User: The target is a heavy-metal-associated domain-containing protein from Chitinophaga.

Target sequence: MKNQIFNVPTMKSAHCQATVTKAIEAVEGAGIQHIGPGTVTVTLASDDLQETVFTAIEKAGYRVHLNEQ

Starting nanobody: QVQLVESGGRLVQTGGSLRLSCAASGDTSSLKKMGWFRQAPGKEREFVAAILLSSRMVYYADSVAGRFTISRDNAKNTVALQMNSLKPEDTAIYYCAASTTKKRKAPYDYWGQGTQVTVSS

Predicted starting complex, target first:
């Protein structure tokens, strides 16, 4: 299990957070540790789920990025 | 063997915009990630942005997030860096880099020769 912070700058309101939550919860093996304005911390069962969660957030209509490698 | 060729660096005014491009050629099928680094005189090379070639997942340094956008061209082995709201602190040689692994903090395998970006007041 690994925690990954996703930066989602336009996810500010409670409605935006709920939409992103729903998108992440649809990903098998991903769970939310913490969500707040502009960021969500996701618990991942494996490293390859990072890309799946990234794509899910983008498909929900939100730009998303990770911090430097 | 991969070659990386950057283009687009030039002199611009503070607040201006600039688009850098990087084309990869050669044995590109093994590449997993491409990115940009920069080095100002007297400073260590620093990470700017990276993109995974399969998923287009993106990474940014805090200093450029919100101002710079890395993207992948329709050609799978070409990436661009759109730089907006440029500051004198962005003055540097910008290097394209490519990696055969998606692993974070792993060294990049291939490097371009660099393109100079100069931001004047």
């Amino acid at each position: 299990m690994k925690n990954q912070i996703f930066n989602v700058p336009t996810m500010k309101s409670a409605h935006c957070q709920a939409t992103v939550t729903k998108a992440i919860e649809a990903v098998e093996g991903a769970g939310i540790q913490h969500i707040g304005p502009g960021t969500v911390t996701v618990t991942l069962a494996s490293d390859d789920l990072q890309e799946t969660v990234f794509t899910a957030i983008e498909k929900a209509g939100y730009r998303v990025h990770l911090n430097e490698q | 063997q991969v070659q990386l060729v950057e283009s687009g660096g030039r002199l611009v005014q503070t607040g201006g915009s600039l688009r850098l491009s990087c084309a990869a050629s050669g044995d590109t099928s093994s590449l997993k990630k491409m990115g940009w680094f920069r080095q100002a005189p007297g400073k260590e090379r620093e990470f700017v942005a990276a993109i995974l070639l399969s998923s287009r997942m993106v990474y940014y340094a805090d200093s450029v997030a919100g101002r710079f956008t890395i993207s992948r061209d329709n050609a799978k082995n070409t990436v661009a860096l759109q730089m907006n709201s440029l500051k004198p602190e962005d003055t540097a040689i910008y290097y394209c880099a490519a990696s055969t692994t998606k692993k974070r903090k792993a060294p990049y395998d291939y490097w371009g020769q660099g393109t100079q970006v100069t931001v004047s007041s």

All structures and outcomes here are predictions from modeled complexes, not measurements.

With each chain numbered sequentially, what does R56->E in the binder's CDR2 do?

Expert: It is favored by the calculation and becomes the baseline. Arginine and glutamate both only graze target F54, so the contacts do not explain the gain.

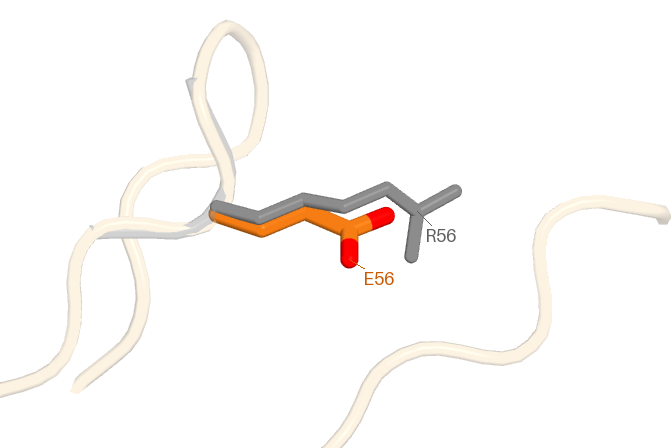
R56->E, with no target residue near enough to draw; close-ups show the old side chain gray, the new orange and target residues blue. These views use one predicted model apiece and draw its polar contacts as dashes; some don't hold up in repeat predictions, and the text doesn't count them.

User: What about S55->G, next door?

Expert: The predicted effect is strongly negative. Serine rests against target E51 and hydrogen-bonds to it, whereas glycine keeps no lasting contact. Losing a hydroxyl well suited to that carboxylate is the likely cost.

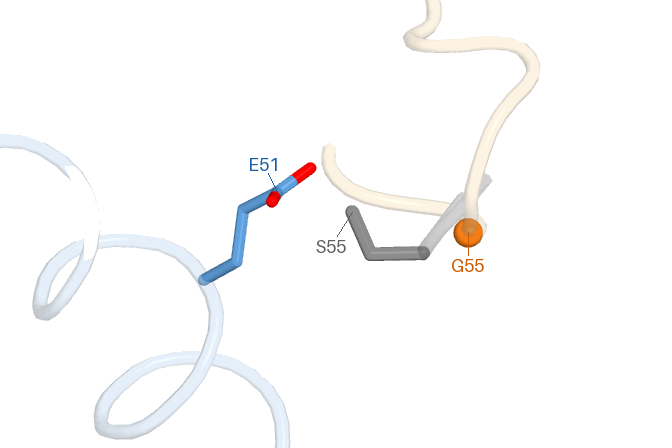
S55->G beside target E51.

User: How does M57->Y in CDR2 fare?

Expert: It comes out far behind in the prediction. Methionine nestles among target Q50, E51, F54 and L66, while the tyrosine design cannot be placed reliably. A rigid ring may not fit where a flexible chain does.

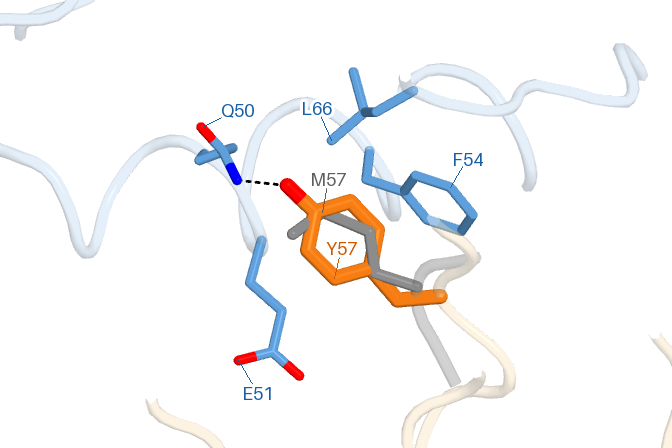
M57->Y with target Q50, E51, F54 and L66.

User: And K105->H, in CDR3?

Expert: The calculation disfavors it. Lysine hardly reaches target Q69, while histidine lies against it and forms hydrogen bonds with its backbone. These added contacts leave the loss unexplained.

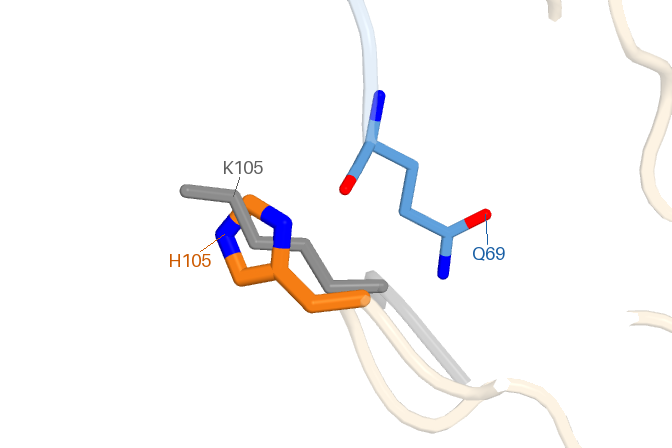
K105->H near target Q69.

User: What happens with A50->S in CDR2?

Expert: Its predicted effect is negative. Alanine brushes target Q69, and serine has no persistent contact. So faint a contact explains little, though a hydroxyl may suit this spot less well than a methyl group.

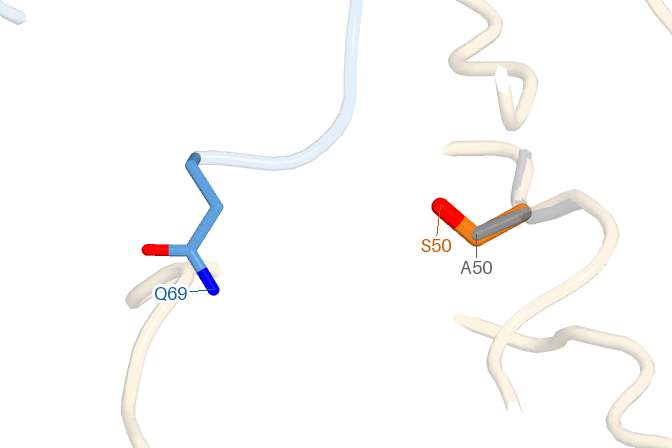
A50->S with target Q69.

User: What does Y59->S do in the same loop?

Expert: This design falls behind in the prediction. Tyrosine lies across target L66, N67 and Q69; serine keeps L66 and hydrogen-bonds to the backbone of target E68. Binder K105 gains a backbone hydrogen bond with target Q69, while binder R104 loses its bond to the backbone of target N67. The new bonds apparently cannot make up for the ring's broad surface.

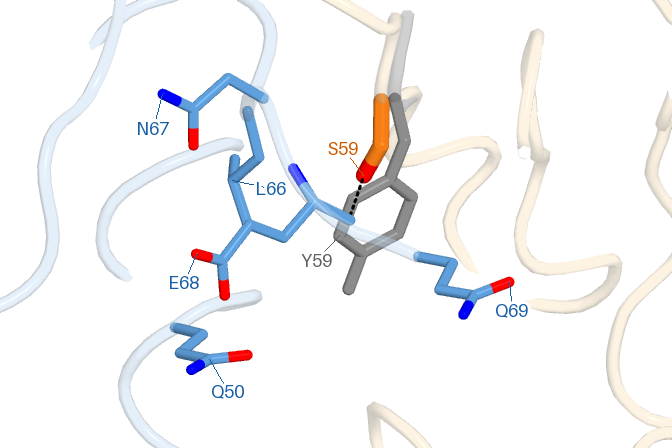
Y59->S with target Q50 and L66 through Q69.

User: How about S55->W?

Expert: It is heavily disfavored by the calculation. Tryptophan still touches target E51, but the hydrogen bonds to it from binder S55 and S54 both disappear. The bulky ring probably disturbs its neighbor's geometry.

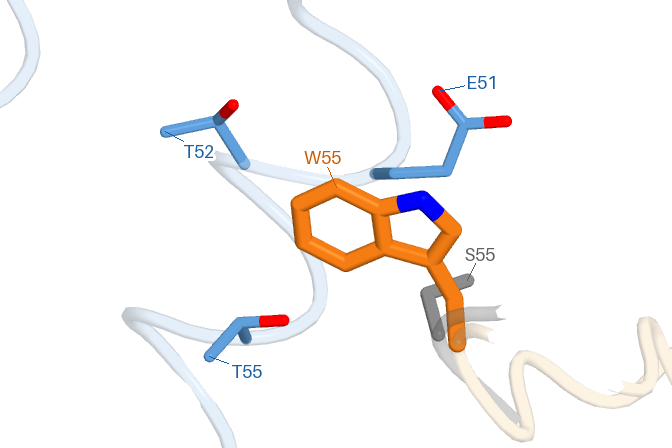
S55->W with target E51, T52 and T55.

User: And Y59->E?

Expert: The prediction puts it far behind. Glutamate touches target L66 and N67, as tyrosine does, and trades Q69 for E68. Removing the ring while bringing negative charges together plausibly accounts for the large loss.

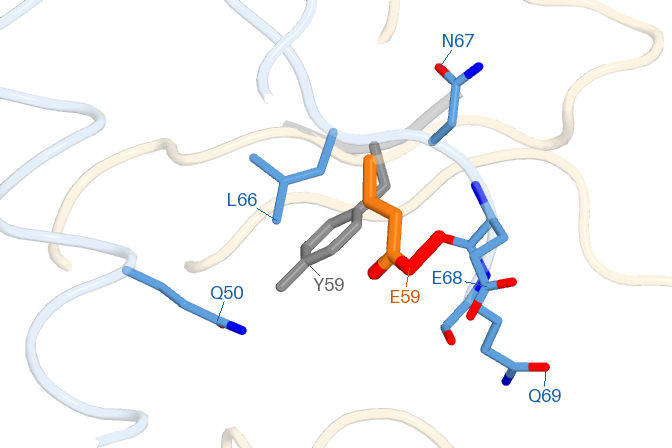
Y59->E with target Q50 and L66 through Q69.

User: What comes of S55->M?

Expert: It has a large negative predicted effect. Methionine lies against target E51 without serine's hydrogen bond, and binder S54 loses its bond to E51 too. Together with glycine and tryptophan, this suggests the position needs a small hydrogen-bond donor.

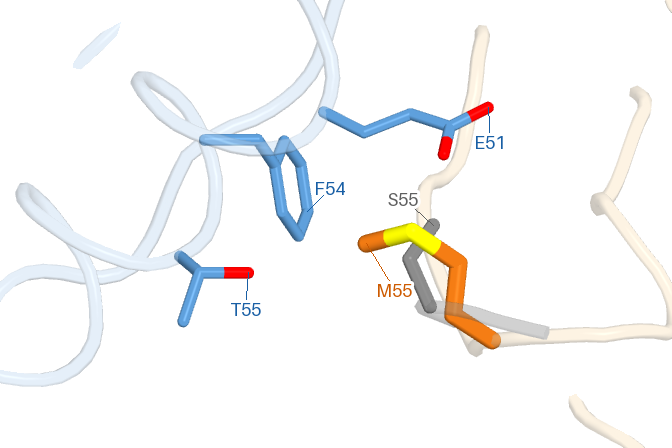
S55->M with target E51, F54 and T55.

User: How does V58->K in CDR2 compare?

Expert: It comes out behind the baseline in the prediction. The backbone hydrogen bond with target L66 survives, but valine's contact with target H65 goes. Long, charged lysine seems a poor substitute for that compact nonpolar surface.

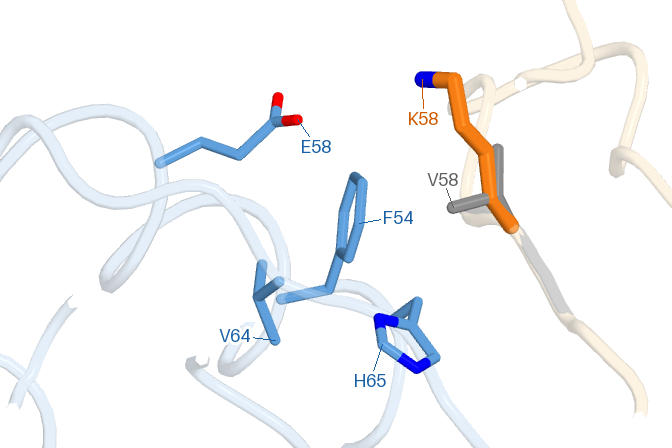
V58->K with target F54, E58, V64 and H65.

User: What about E56->V?

Expert: The calculation strongly disfavors it. Valine settles against target F54, which glutamate only skims, and binder V58 also gains contact there, while binder R104 loses contact with target Q69. The contacts give no clear reason for so large a drop; perhaps a branched side chain strains the loop.

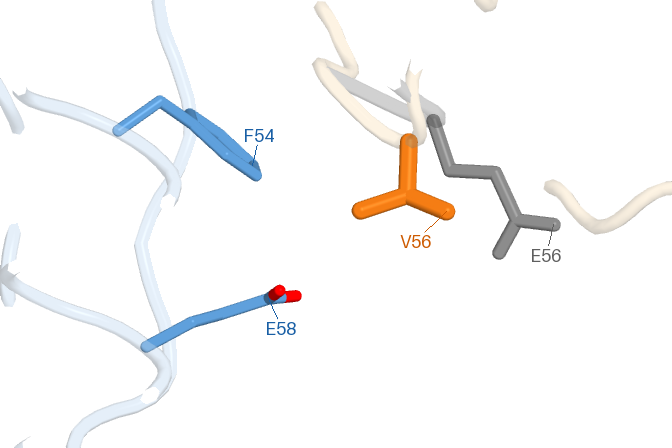
E56->V with target F54 and E58.

User: And V58->F?

Expert: The predicted effect is sharply negative. Valine touches target H65 and pairs its backbone with target L66, but phenylalanine yields no trustworthy arrangement to compare. Its ring may be too large where the backbones meet.

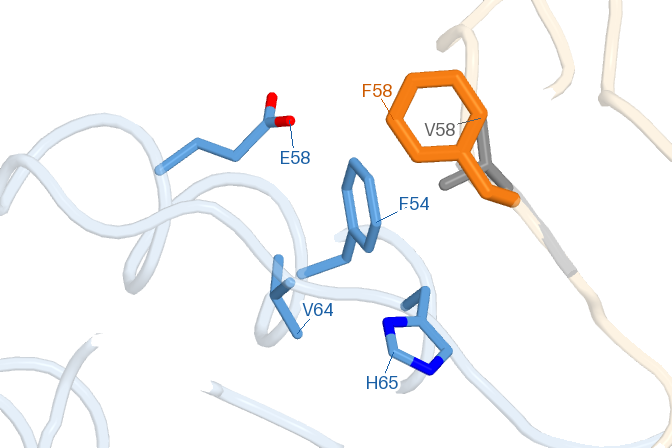
V58->F with target F54, E58, V64 and H65.

User: What does V58->S give?

Expert: It lands far behind in the prediction. Like lysine, serine retains the backbone bond with target L66 and loses target H65. Backbone pairing alone appears insufficient without a nonpolar side chain of suitable size.

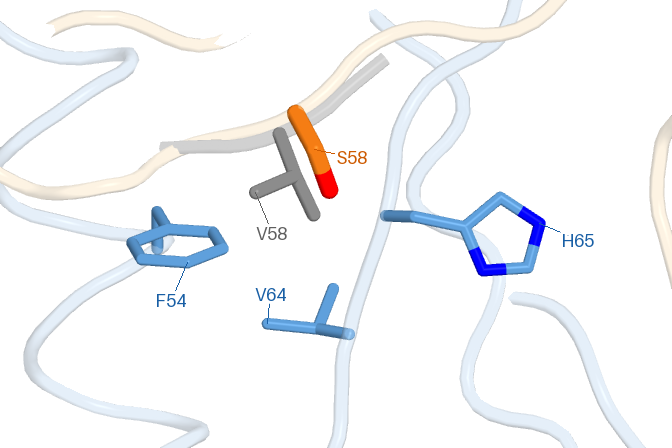
V58->S with target F54, V64 and H65.

User: How does Y59->F fare?

Expert: It comes out ahead in the prediction and joins R56->E in the baseline. Phenylalanine stays against target L66 and N67, though tyrosine's contact with target Q69 is absent in this comparison. Given the serine and glutamate results, the ring seems to be the useful part and the hydroxyl dispensable.

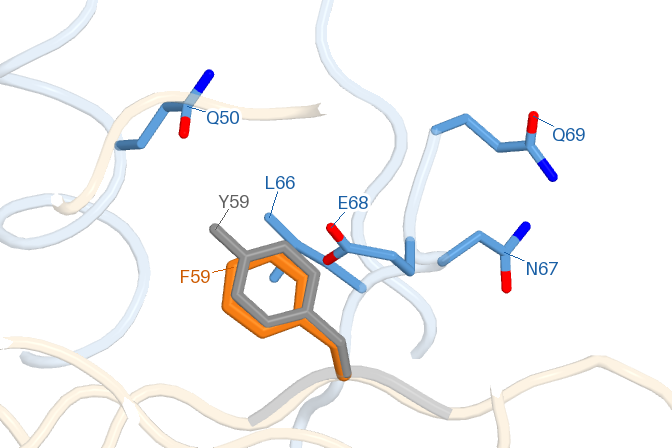
Y59->F with target Q50 and L66 through Q69.

User: What happens with E56->G?

Expert: The prediction is essentially unchanged, so the baseline keeps glutamate. Both residues make only glancing contact with target F54. The earlier gain may therefore owe more to removing arginine than to adding an acid, although valine shows that not every substitute serves.

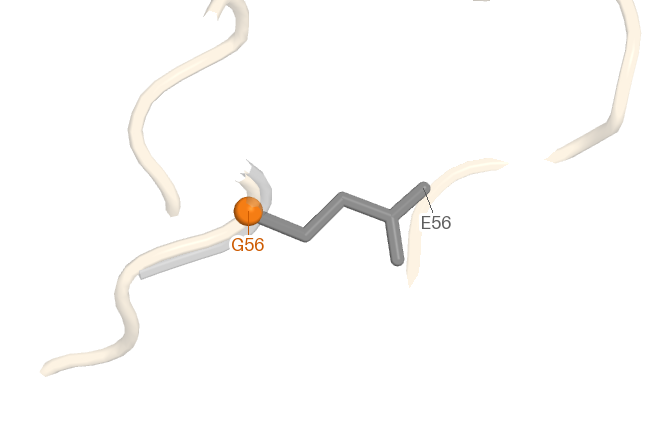
E56->G, with no target residue near enough to draw.

User: And K103->Y, in CDR3?

Expert: The predicted effect is positive, and the baseline takes it on. Lysine has no stable target contact, whereas tyrosine lies against target D47 and Q50 and hydrogen-bonds to target E51. Elsewhere, binder D62 gains a hydrogen bond to target N67, and binder R104 loses one to target Q4. A ring tipped with a hydroxyl seems to suit this helix, covering its surface while reaching the carboxylate.

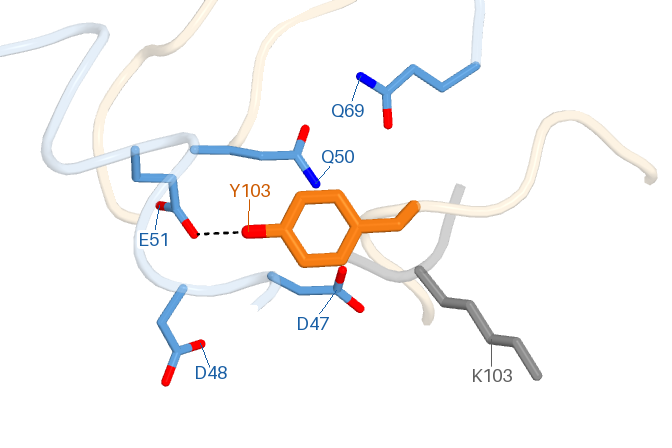
K103->Y with target D47, D48, Q50, E51 and Q69.

User: What does Y103->H do from there?

Expert: It is disfavored by the calculation. Histidine holds none of tyrosine's contacts with target D47, Q50 and E51. Binder R104 picks up target Q69, but binder D62 loses its bond to target N67. The shorter side chain may lack the reach.

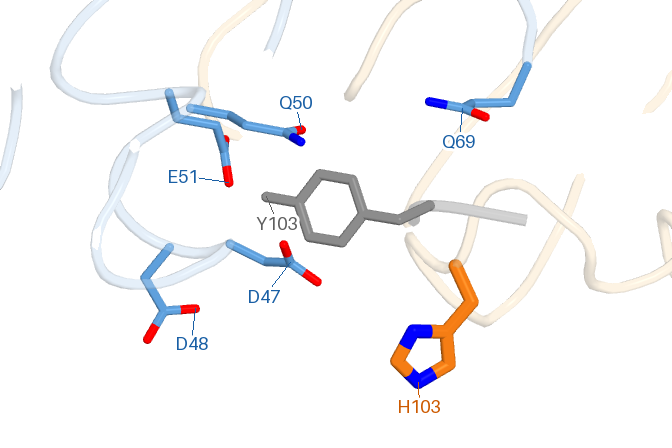
Y103->H with target D47, D48, Q50, E51 and Q69.

User: How about Y103->L?

Expert: The prediction places it behind the baseline. Leucine gives up the same target contacts, and its side chain cannot hydrogen-bond. Nonpolar bulk alone apparently does not stand in for tyrosine.

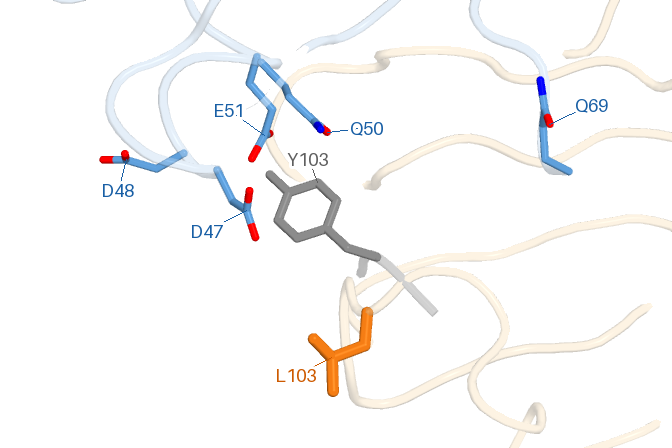
Y103->L with target D47, D48, Q50, E51 and Q69.

User: Which design is best overall, and what does this target want from a binder?

Expert: R56->E/Y59->F/K103->Y is best, coming out far ahead of the start in the prediction, with a confidently modeled interface.

Its sequence: QVQLVESGGRLVQTGGSLRLSCAASGDTSSLKKMGWFRQAPGKEREFVAAILLSSEMVFYADSVAGRFTISRDNAKNTVALQMNSLKPEDTAIYYCAASTTKYRKAPYDYWGQGTQVTVSS

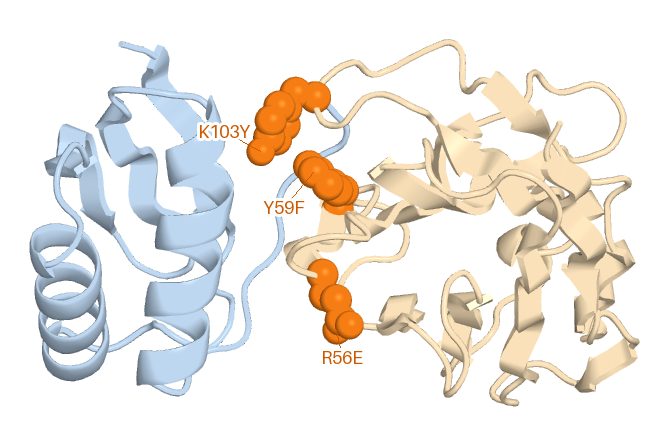
The whole final complex, with the target pale blue, the binder pale orange and side chains that differ from the start as orange spheres.

The predictions favor a binder that surrounds target E51 with polar partners: hydrogen bonds from binder S54, S55 and Y103, and a salt bridge from binder K102. Among the residues tried, they prefer small serine at binder position 55 and tyrosine at 103, where the ring also covers target D47 and Q50.

They also favor a close fit along the target's H65 to Q69 loop. Binder V58 and Y60 pair their backbones with target L66, while flexible binder M57 bridges that loop and the helix. Binder position 58 does best with compact, nonpolar valine, and 59 with an aromatic ring, preferably phenylalanine. At the binder's peripheral position 56, glutamate and glycine serve about equally.

In the binder, the calculations argue against glycine or bulk at 55, arginine or valine at 56, large rings at 57 or 58, and serine or the charged residues tried at 58 and 59. They also caution against adding contacts for their own sake, since K105->H and E56->V each make new ones and still come out behind.